The target was Elongation factor Ts.

Target sequence: MGTISASLVKELREKTGAGMMDCKEALTACDGDIEKAVDFLRQKGLAKAAKRSGRETSEGIVESYIHMGGKIGVMVEVNCESDFVAKTDDFKEFARNVAMQIAATNPAGIAPEDVPADLLERERQVYRAQVLEMGKPENMVDKIVDGKIKKFFKESCLIEQQYVKNPDITIGDYLNETVAKIGESIRIKRFARFALGE

Starting binder sequence: SREEEFNRTLFNILQKAVESGNFEKYKDAAKAAFFLLAERVPDKEAIKRIFEEFFGEGRTVEERRRALEELRELVEEALAQ

The predicted pose of the binder on its target:
């Protein structure tokens, strides 16, 4: 009973975001085994989805979508923790809907950190030139440009985009809802989009 | 079918943009939906006109409703081929 150290509890809490008492319960139930305790907390729904993002997601599906007429094609890799989840209708539906979103919106990357640095710099330089051409004071230029960059991310980063199928939420929100429903970490890993003539 | 279900969803998004009282909130999702629906329609001049009727500056709700109905008719015709 007194064998669970404060340092173990802290480590589990940092990994999972779960409450102190829940972490103590999990470690006690799992005889101090951190990895089993993480799974214990996951089964009980006490770990936040974001903390689960460090878990291995080597399973999943490569989903595809060819838009009618054959002019737009998408492939997307979506990962989860187990082969069992990869075969479920809920997981397949998520992957399908993400593929369709990519087809519709042509994102530049999955998250802001995934946007190519040279693309972001070119966008920033264009916005800066536009703002200076408007005659704005130099002390306001960076703030205005930062606002334009935030809008660029909302349009161009998949996870930040309004979900076309339900525009009241983002793709990131949809991902989090799916993780909560399925109970495994899910990751949109990569995609390729082709459009005829581009 | 998957495509029929998706097309119904796309039309619902356009309808929501028109009827919400907040067109700007849904404008980007509506443009994405419009693009996917319009891909099937061979009459690209009609598509260009309908786009301006739907997304153009100062459009009334009634103008957008008419544009949406015109788009629906063209898409239905294209699918019937």
């Amino acid at each position: 009973m007194g064998t669970i150290s404060a340092s173990l509890v802290k480590e589990l809490r940092e990994k999972t975001g779960a409450g102190m008492m829940d972490c103590k319960e999990a470690l006690t139930a799992c005889d101090g085994d951190i990895e089993k305790a993480v799974d214990f907390l996951r089964q009980k729904g006490l770990a936040k989805a974001a903390k689960r993002s460090g878990r291995e997601t080597s399973e999943g599906i490569v989903e595809s979508y060819i838009h009618m007429g054959g002019k737009i094609g998408v492939m997307v890799e979506v990962n989860c923790e187990s082969d069992f989840v990869a075969k479920t209708d809920d997981f397949k539906e998520f992957a399908r809907n993400v593929a369709m979103q990519i087809a519709a919106t042509n994102p530049a990357g999955i998250a802001p950190e995934d946007v190519p640095a040279d693309l972001l710099e070119r966008e920033r330089q264009v916005y800066r030139a536009q703002v200076l051409e408007m005659g704005k004071p130099e002390n306001m230029v960076d703030k205005i440009v930062d606002g334009k960059i935030k809008k660029f991310f909302k349009e161009s980063c998949l996870i930040e985009q309004q979900y076309v199928k339900n525009p009241d939420i983002t793709i990131g929100d949809y991902l989090n809802e799916t993780v909560a429903k399925i109970g495994e970490s899910i990751r949109i890993k990569r995609f390729a989009r082709f459009a005829l003539g581009e | 079918s998957r495509e029929e279900e998706f097309n119904r969803t796309l039309f619902n998004i356009l309808q929501k943009a028109v009827e919400s009282g907040n067109f700007e909130k849904y404008k980007d999702a509506a443009k994405a939906a419009f693009f996917l629906l319009a891909e099937r329609v061979p009459d690209k001049e009609a598509i260009k006109r309908i786009f301006e009727e739907f997304f153009g500056e100062g459009r009334t709700v009634e103008e957008r409703r008419r544009a949406l109905e015109e788009l629906r008719e063209l898409v239905e015709e294209a699918l019937a081929q």

All structures were computed rather than measured, as was each verdict on whether a substitution strengthened binding, weakened it or left it alone.

The first variant, A32->M, gave a large predicted loss against the starting design, which served as the baseline. A32, on the binder's second helix, had rested against target A104, and with methionine the binder could no longer be placed reliably. The helix probably lay too close to the target there to admit a long side chain.

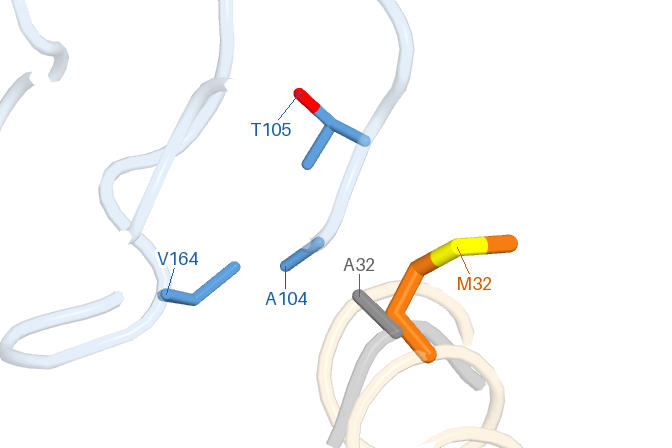
Binder A32->M, with the old side chain in gray, the new one in orange, and target A104, T105 and V164 in blue. Each close-up shows one of several predicted models, with close polar atoms joined by dashes; the text follows the consensus of the predictions, so the two can differ.

L10->D, on the first helix, also came out far behind in the prediction. The leucine had only grazed target V164, yet the aspartate variant had no well-defined binding mode. So small a contact hardly explained the loss, although a carboxylate may have been costly to bury beside a nonpolar surface.

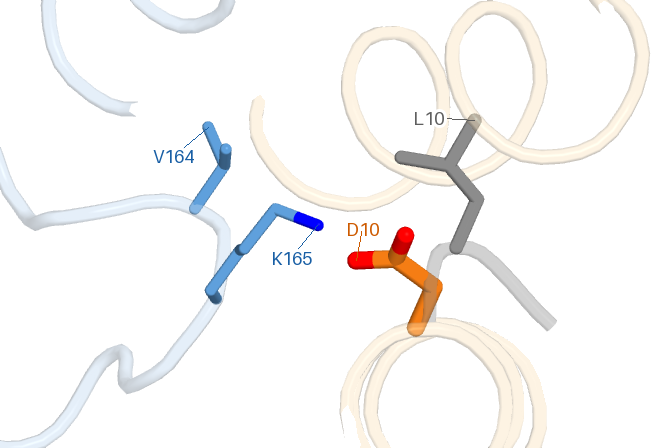
Binder L10->D, shown with target V164 and K165.

With R2->T + F6->M, both on the first helix, predicted binding was essentially unchanged, and the baseline was kept. Threonine removed a positive charge from near target R96 but made no lasting contact of its own. Methionine lay against target Y65 and M100 as the phenylalanine had, one hydrophobic side chain apparently standing in for another.

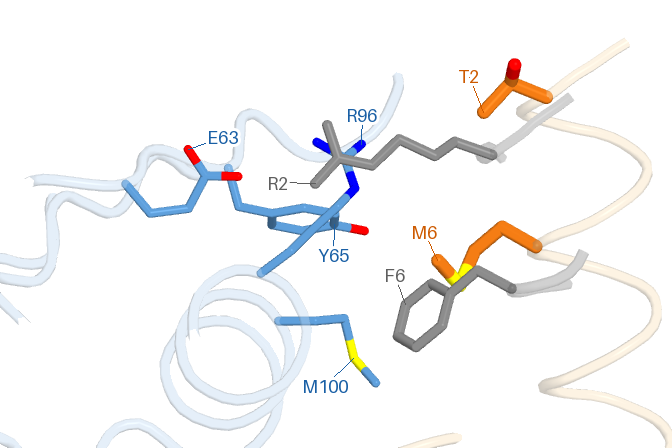
Binder R2->T + F6->M, with target E63, Y65, R96 and M100.

T9->E + I13->E sharply reduced predicted binding. These residues, a turn apart on the first helix, had leaned on target K165 and V164 respectively, and the variant found no dependable position on the target. Two carboxylates may have spoiled that packing, but their separate effects could not be told apart.

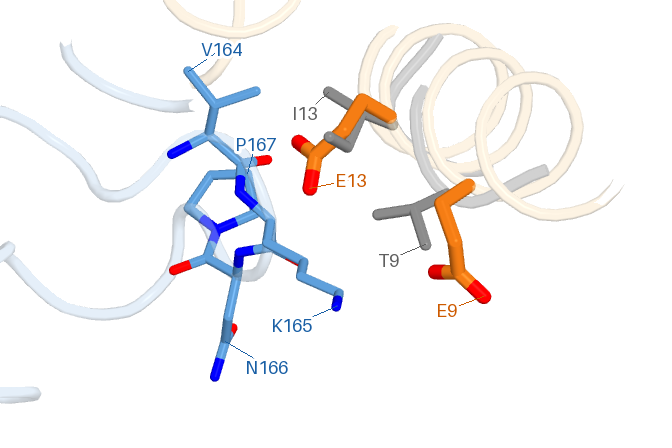
Binder T9->E + I13->E laid onto the earlier design's pose, with target V164, K165, N166 and P167.

The variant L10->Y + R40->W came out about level in the prediction and was not carried forward. Tyrosine reached target M100 and V164, where leucine had scarcely made contact, and tryptophan took over the arginine's contact with target M68 from a binder loop. Binder E3, meanwhile, came away from M68. The larger rings fitted, but brought no net benefit.

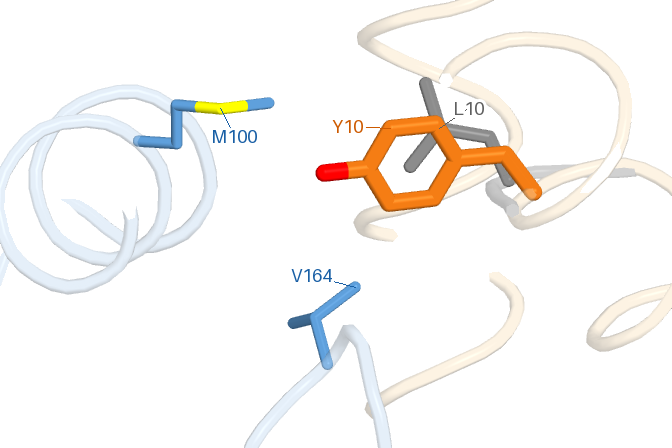
Binder L10->Y beside target M100 and V164.

A large predicted loss followed from E3->I. The glutamate, near the start of the first helix, had lain against M68 in a target loop, and the isoleucine variant could not be docked with any certainty. Isoleucine would ordinarily be a reasonable neighbour for methionine, so the contacts did not explain this result.

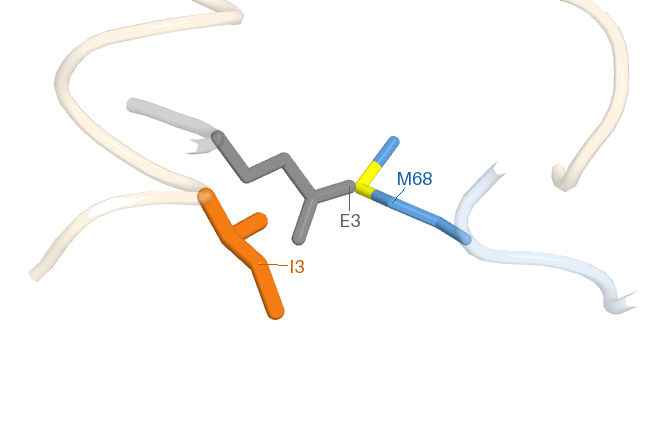
Binder E3->I next to target M68.

F6->D produced a large predicted gain and became the baseline. The phenylalanine had covered target Y65 and M100, whereas aspartate kept the M100 contact and formed salt bridges with target R96 and K165. Those two basic residues probably made this site better suited to an acid than to either phenylalanine or methionine. The surroundings adjusted too: binder R2 paired with target E93, binder L10 met target M100, binder A32 moved from target A104 to V164, and binder I13 left V164.

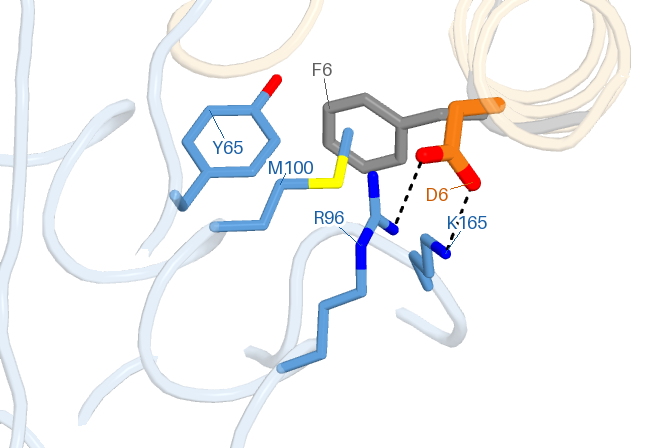
Binder F6->D among target Y65, R96, M100 and K165.

On that background, I13->V greatly improved predicted binding and was carried forward. Isoleucine had been touching target P167, and valine held that contact while adding one with target K165. Being one carbon smaller but still branched and nonpolar, it may have let the first helix settle more snugly against this target loop.

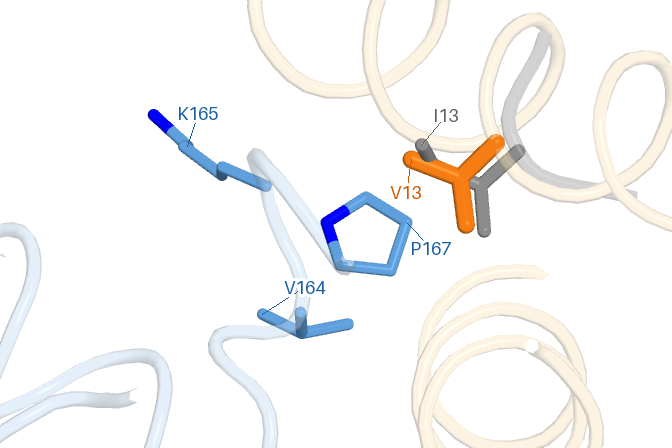
Binder I13->V, with target V164, K165 and P167.

A33->R fell far behind the new baseline in the prediction. The alanine, on the second helix, had only brushed target V164, and with arginine no convincing complex emerged. A light contact did not necessarily mean spare room, and a long, charged side chain was probably hard to accommodate there.

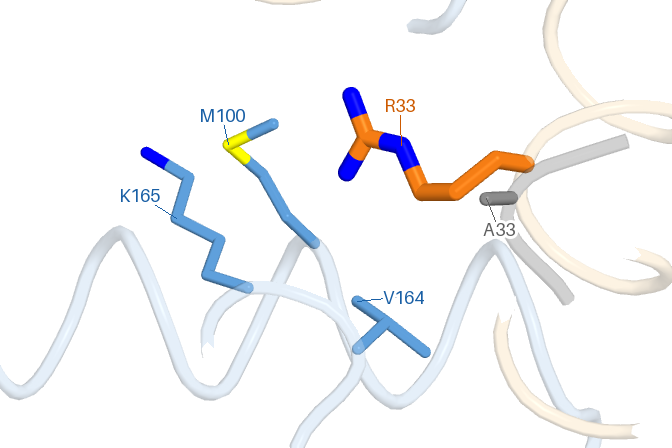
Binder A33->R, shown with target M100, V164 and K165.

For V13->L + L36->Y, predicted binding was much reduced. Leucine at 13 kept target P167 but exchanged K165 for V164. Tyrosine at 36 retained the old backbone hydrogen bond to target H67 and the packing against H67, M100 and A104, and it added hydrogen bonds to target Y65 and H67. Contacts shifted elsewhere, with binder E3 losing target M68 and binder A29 trading target P167 for V164. The extra hydrogen bonds may have come at the price of a poorer overall fit, though neither substitution was tested alone.

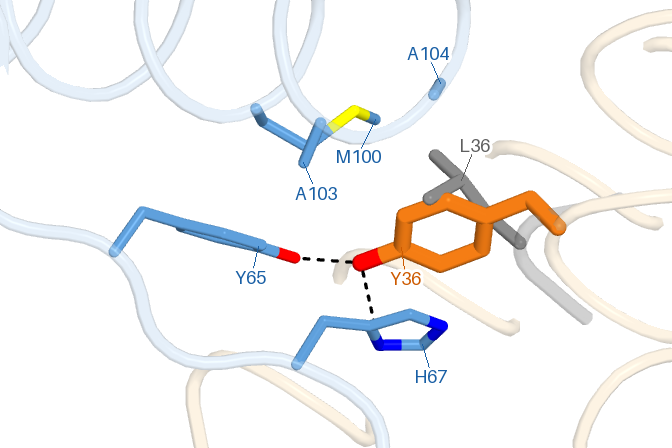
Binder L36->Y among target Y65, H67, M100, A103 and A104.

D28->P left predicted binding about where it was, so the baseline stood. The aspartate, on the second helix, had sat near the similarly charged target E155, while proline made only glancing contact with target Q162. Either the repulsion mattered little, or its relief was offset by the cost of proline in a helix.

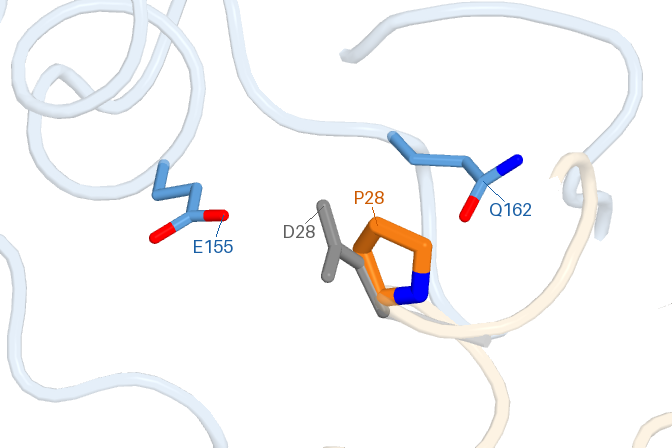
Binder D28->P, with target E155 and Q162.

Y26->I brought a predicted loss. The tyrosine, also on the second helix, had rested on target P167 and hydrogen-bonded to target D168. Isoleucine preserved the packing but had no hydroxyl to offer, and the salt bridge from binder K25 to D168 disappeared as well. This suggested that the site rewarded a polar tip in addition to nonpolar bulk.

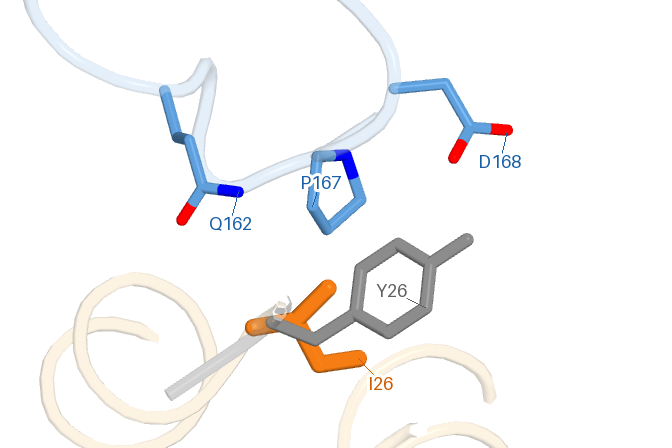
Binder Y26->I near target Q162, P167 and D168.

A32->G + R40->I came out ahead in the prediction, and both substitutions entered the baseline. Alanine had pressed against target V164, whereas glycine only skimmed A104 and V164. Isoleucine kept the binder loop against target M68, a suitable partner for a nonpolar side chain. The gain came despite loss of the salt bridge between binder K25 and target D168. A preference for minimal bulk at 32 would have agreed with the methionine result, but the credit could not be given to either substitution alone.

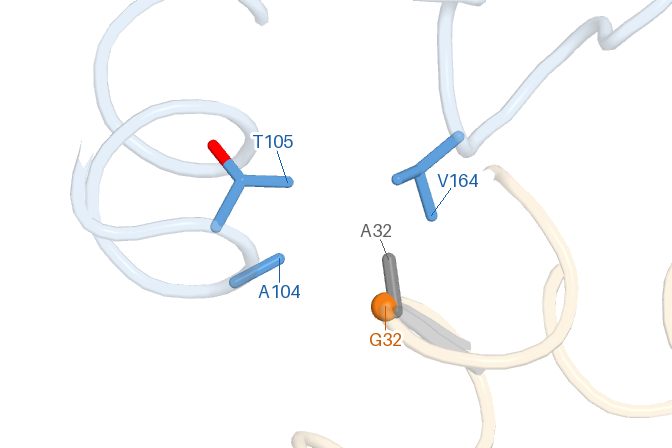
Binder A32->G, with target A104, T105 and V164.

The charge reversal D28->R made no appreciable difference to predicted binding and was not kept. Arginine lay along target E155 and formed a salt bridge with it, replacing the pairing of like charges. Since aspartate, proline and arginine all fared similarly, charge at this position seemed to count for little, perhaps because water screened it.

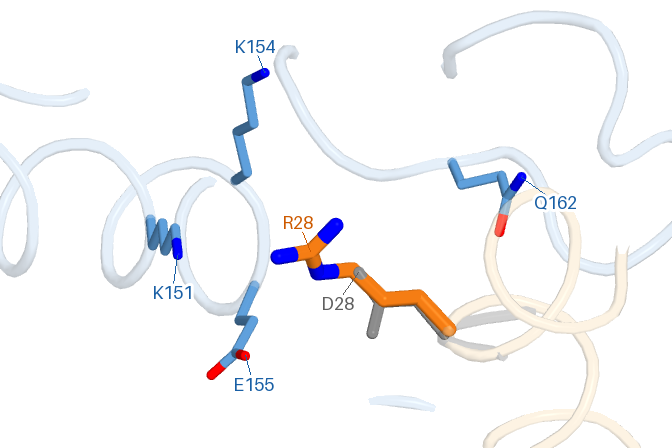
Binder D28->R, with target K151, K154, E155 and Q162.

With A29->F, the predicted loss was large. The alanine had nestled against target Q162 and P167, with a backbone hydrogen bond to Q162. Phenylalanine still touched both but lacked that bond. Binder V13 also lost target K165 and P167, and binder Y26 lost its hydrogen bond to target D168, while binder L79 picked up target M68. The ring probably wedged the binder away from the target loop around P167.

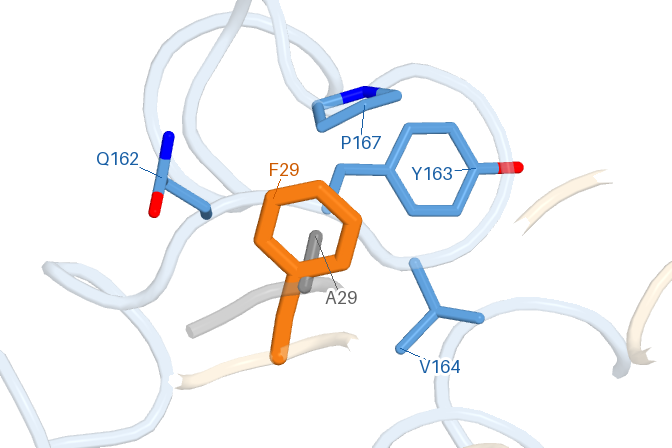
Binder A29->F beside target Q162, Y163, V164 and P167.

K27->Y + A29->L reduced predicted binding, leaving the baseline in place. The lysine had hardly touched target Q162, and tyrosine found no consistent partner. Leucine contacted target Q162, V164 and P167 but, like phenylalanine, gave up the backbone hydrogen bond. Binder T9 gained target M100 and V164, but binder V13 slid from target K165 and P167 to V164, and binder D6 lost its salt bridge to K165. Bulk at 29 was the likelier cause, although the pair did not isolate it.

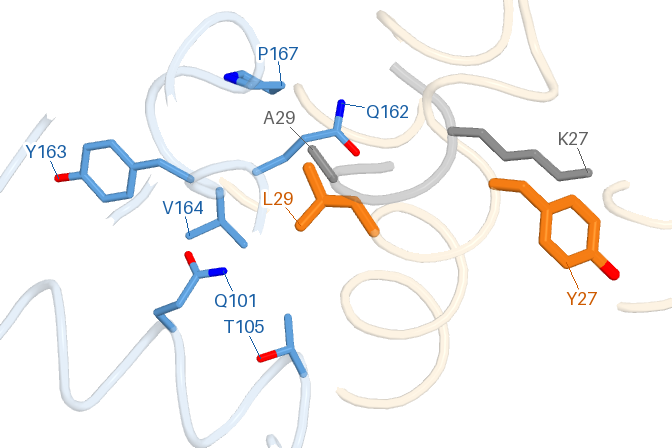
Binder K27->Y + A29->L, with target Q101, T105, Q162, Y163, V164 and P167.

The best design overall carried F6->D + I13->V + A32->G + R40->I. It came out far ahead of the start in the prediction, with a confidently modelled interface.

Final binder sequence: SREEEDNRTLFNVLQKAVESGNFEKYKDAAKGAFFLLAEIVPDKEAIKRIFEEFFGEGRTVEERRRALEELRELVEEALAQ

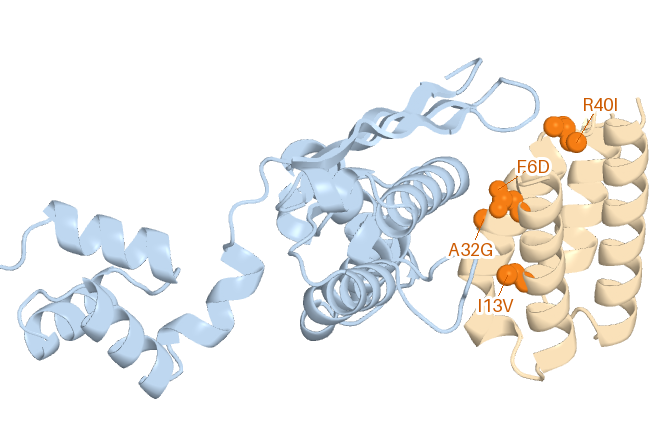
The whole final complex, with the target in pale blue, the binder in pale orange and the side chains that differ from the start as orange spheres.

Taken together, the predictions favored two closely fitted helices with a few well-placed polar groups. On the binder's first helix, they preferred aspartate at 6, bridging target R96 and K165, and a compact valine at 13 against target K165 and P167. Salt bridges from binder R2 to target E93 and from binder K16 to target D168 flanked these. On the second helix, they favored tyrosine at 26 for target P167 and D168, alanine at 29 close to target Q162, and small residues at 32 and 33. Binder F35, L36 and E39 covered the patch formed by target H67, I72, A103 and A104, while binder E3, N7 and I40 gathered around target M68.

The predictions disfavored bulky side chains at binder positions 29, 32 and 33, aspartate at 10, and isoleucine at 3 or 26, as well as the paired glutamates at 9 and 13 and the combination of leucine at 13 with tyrosine at 36. Positions 28 and 40 appeared more permissive. Added contacts did not by themselves improve predicted binding, and every variant that gained used smaller side chains than those it replaced.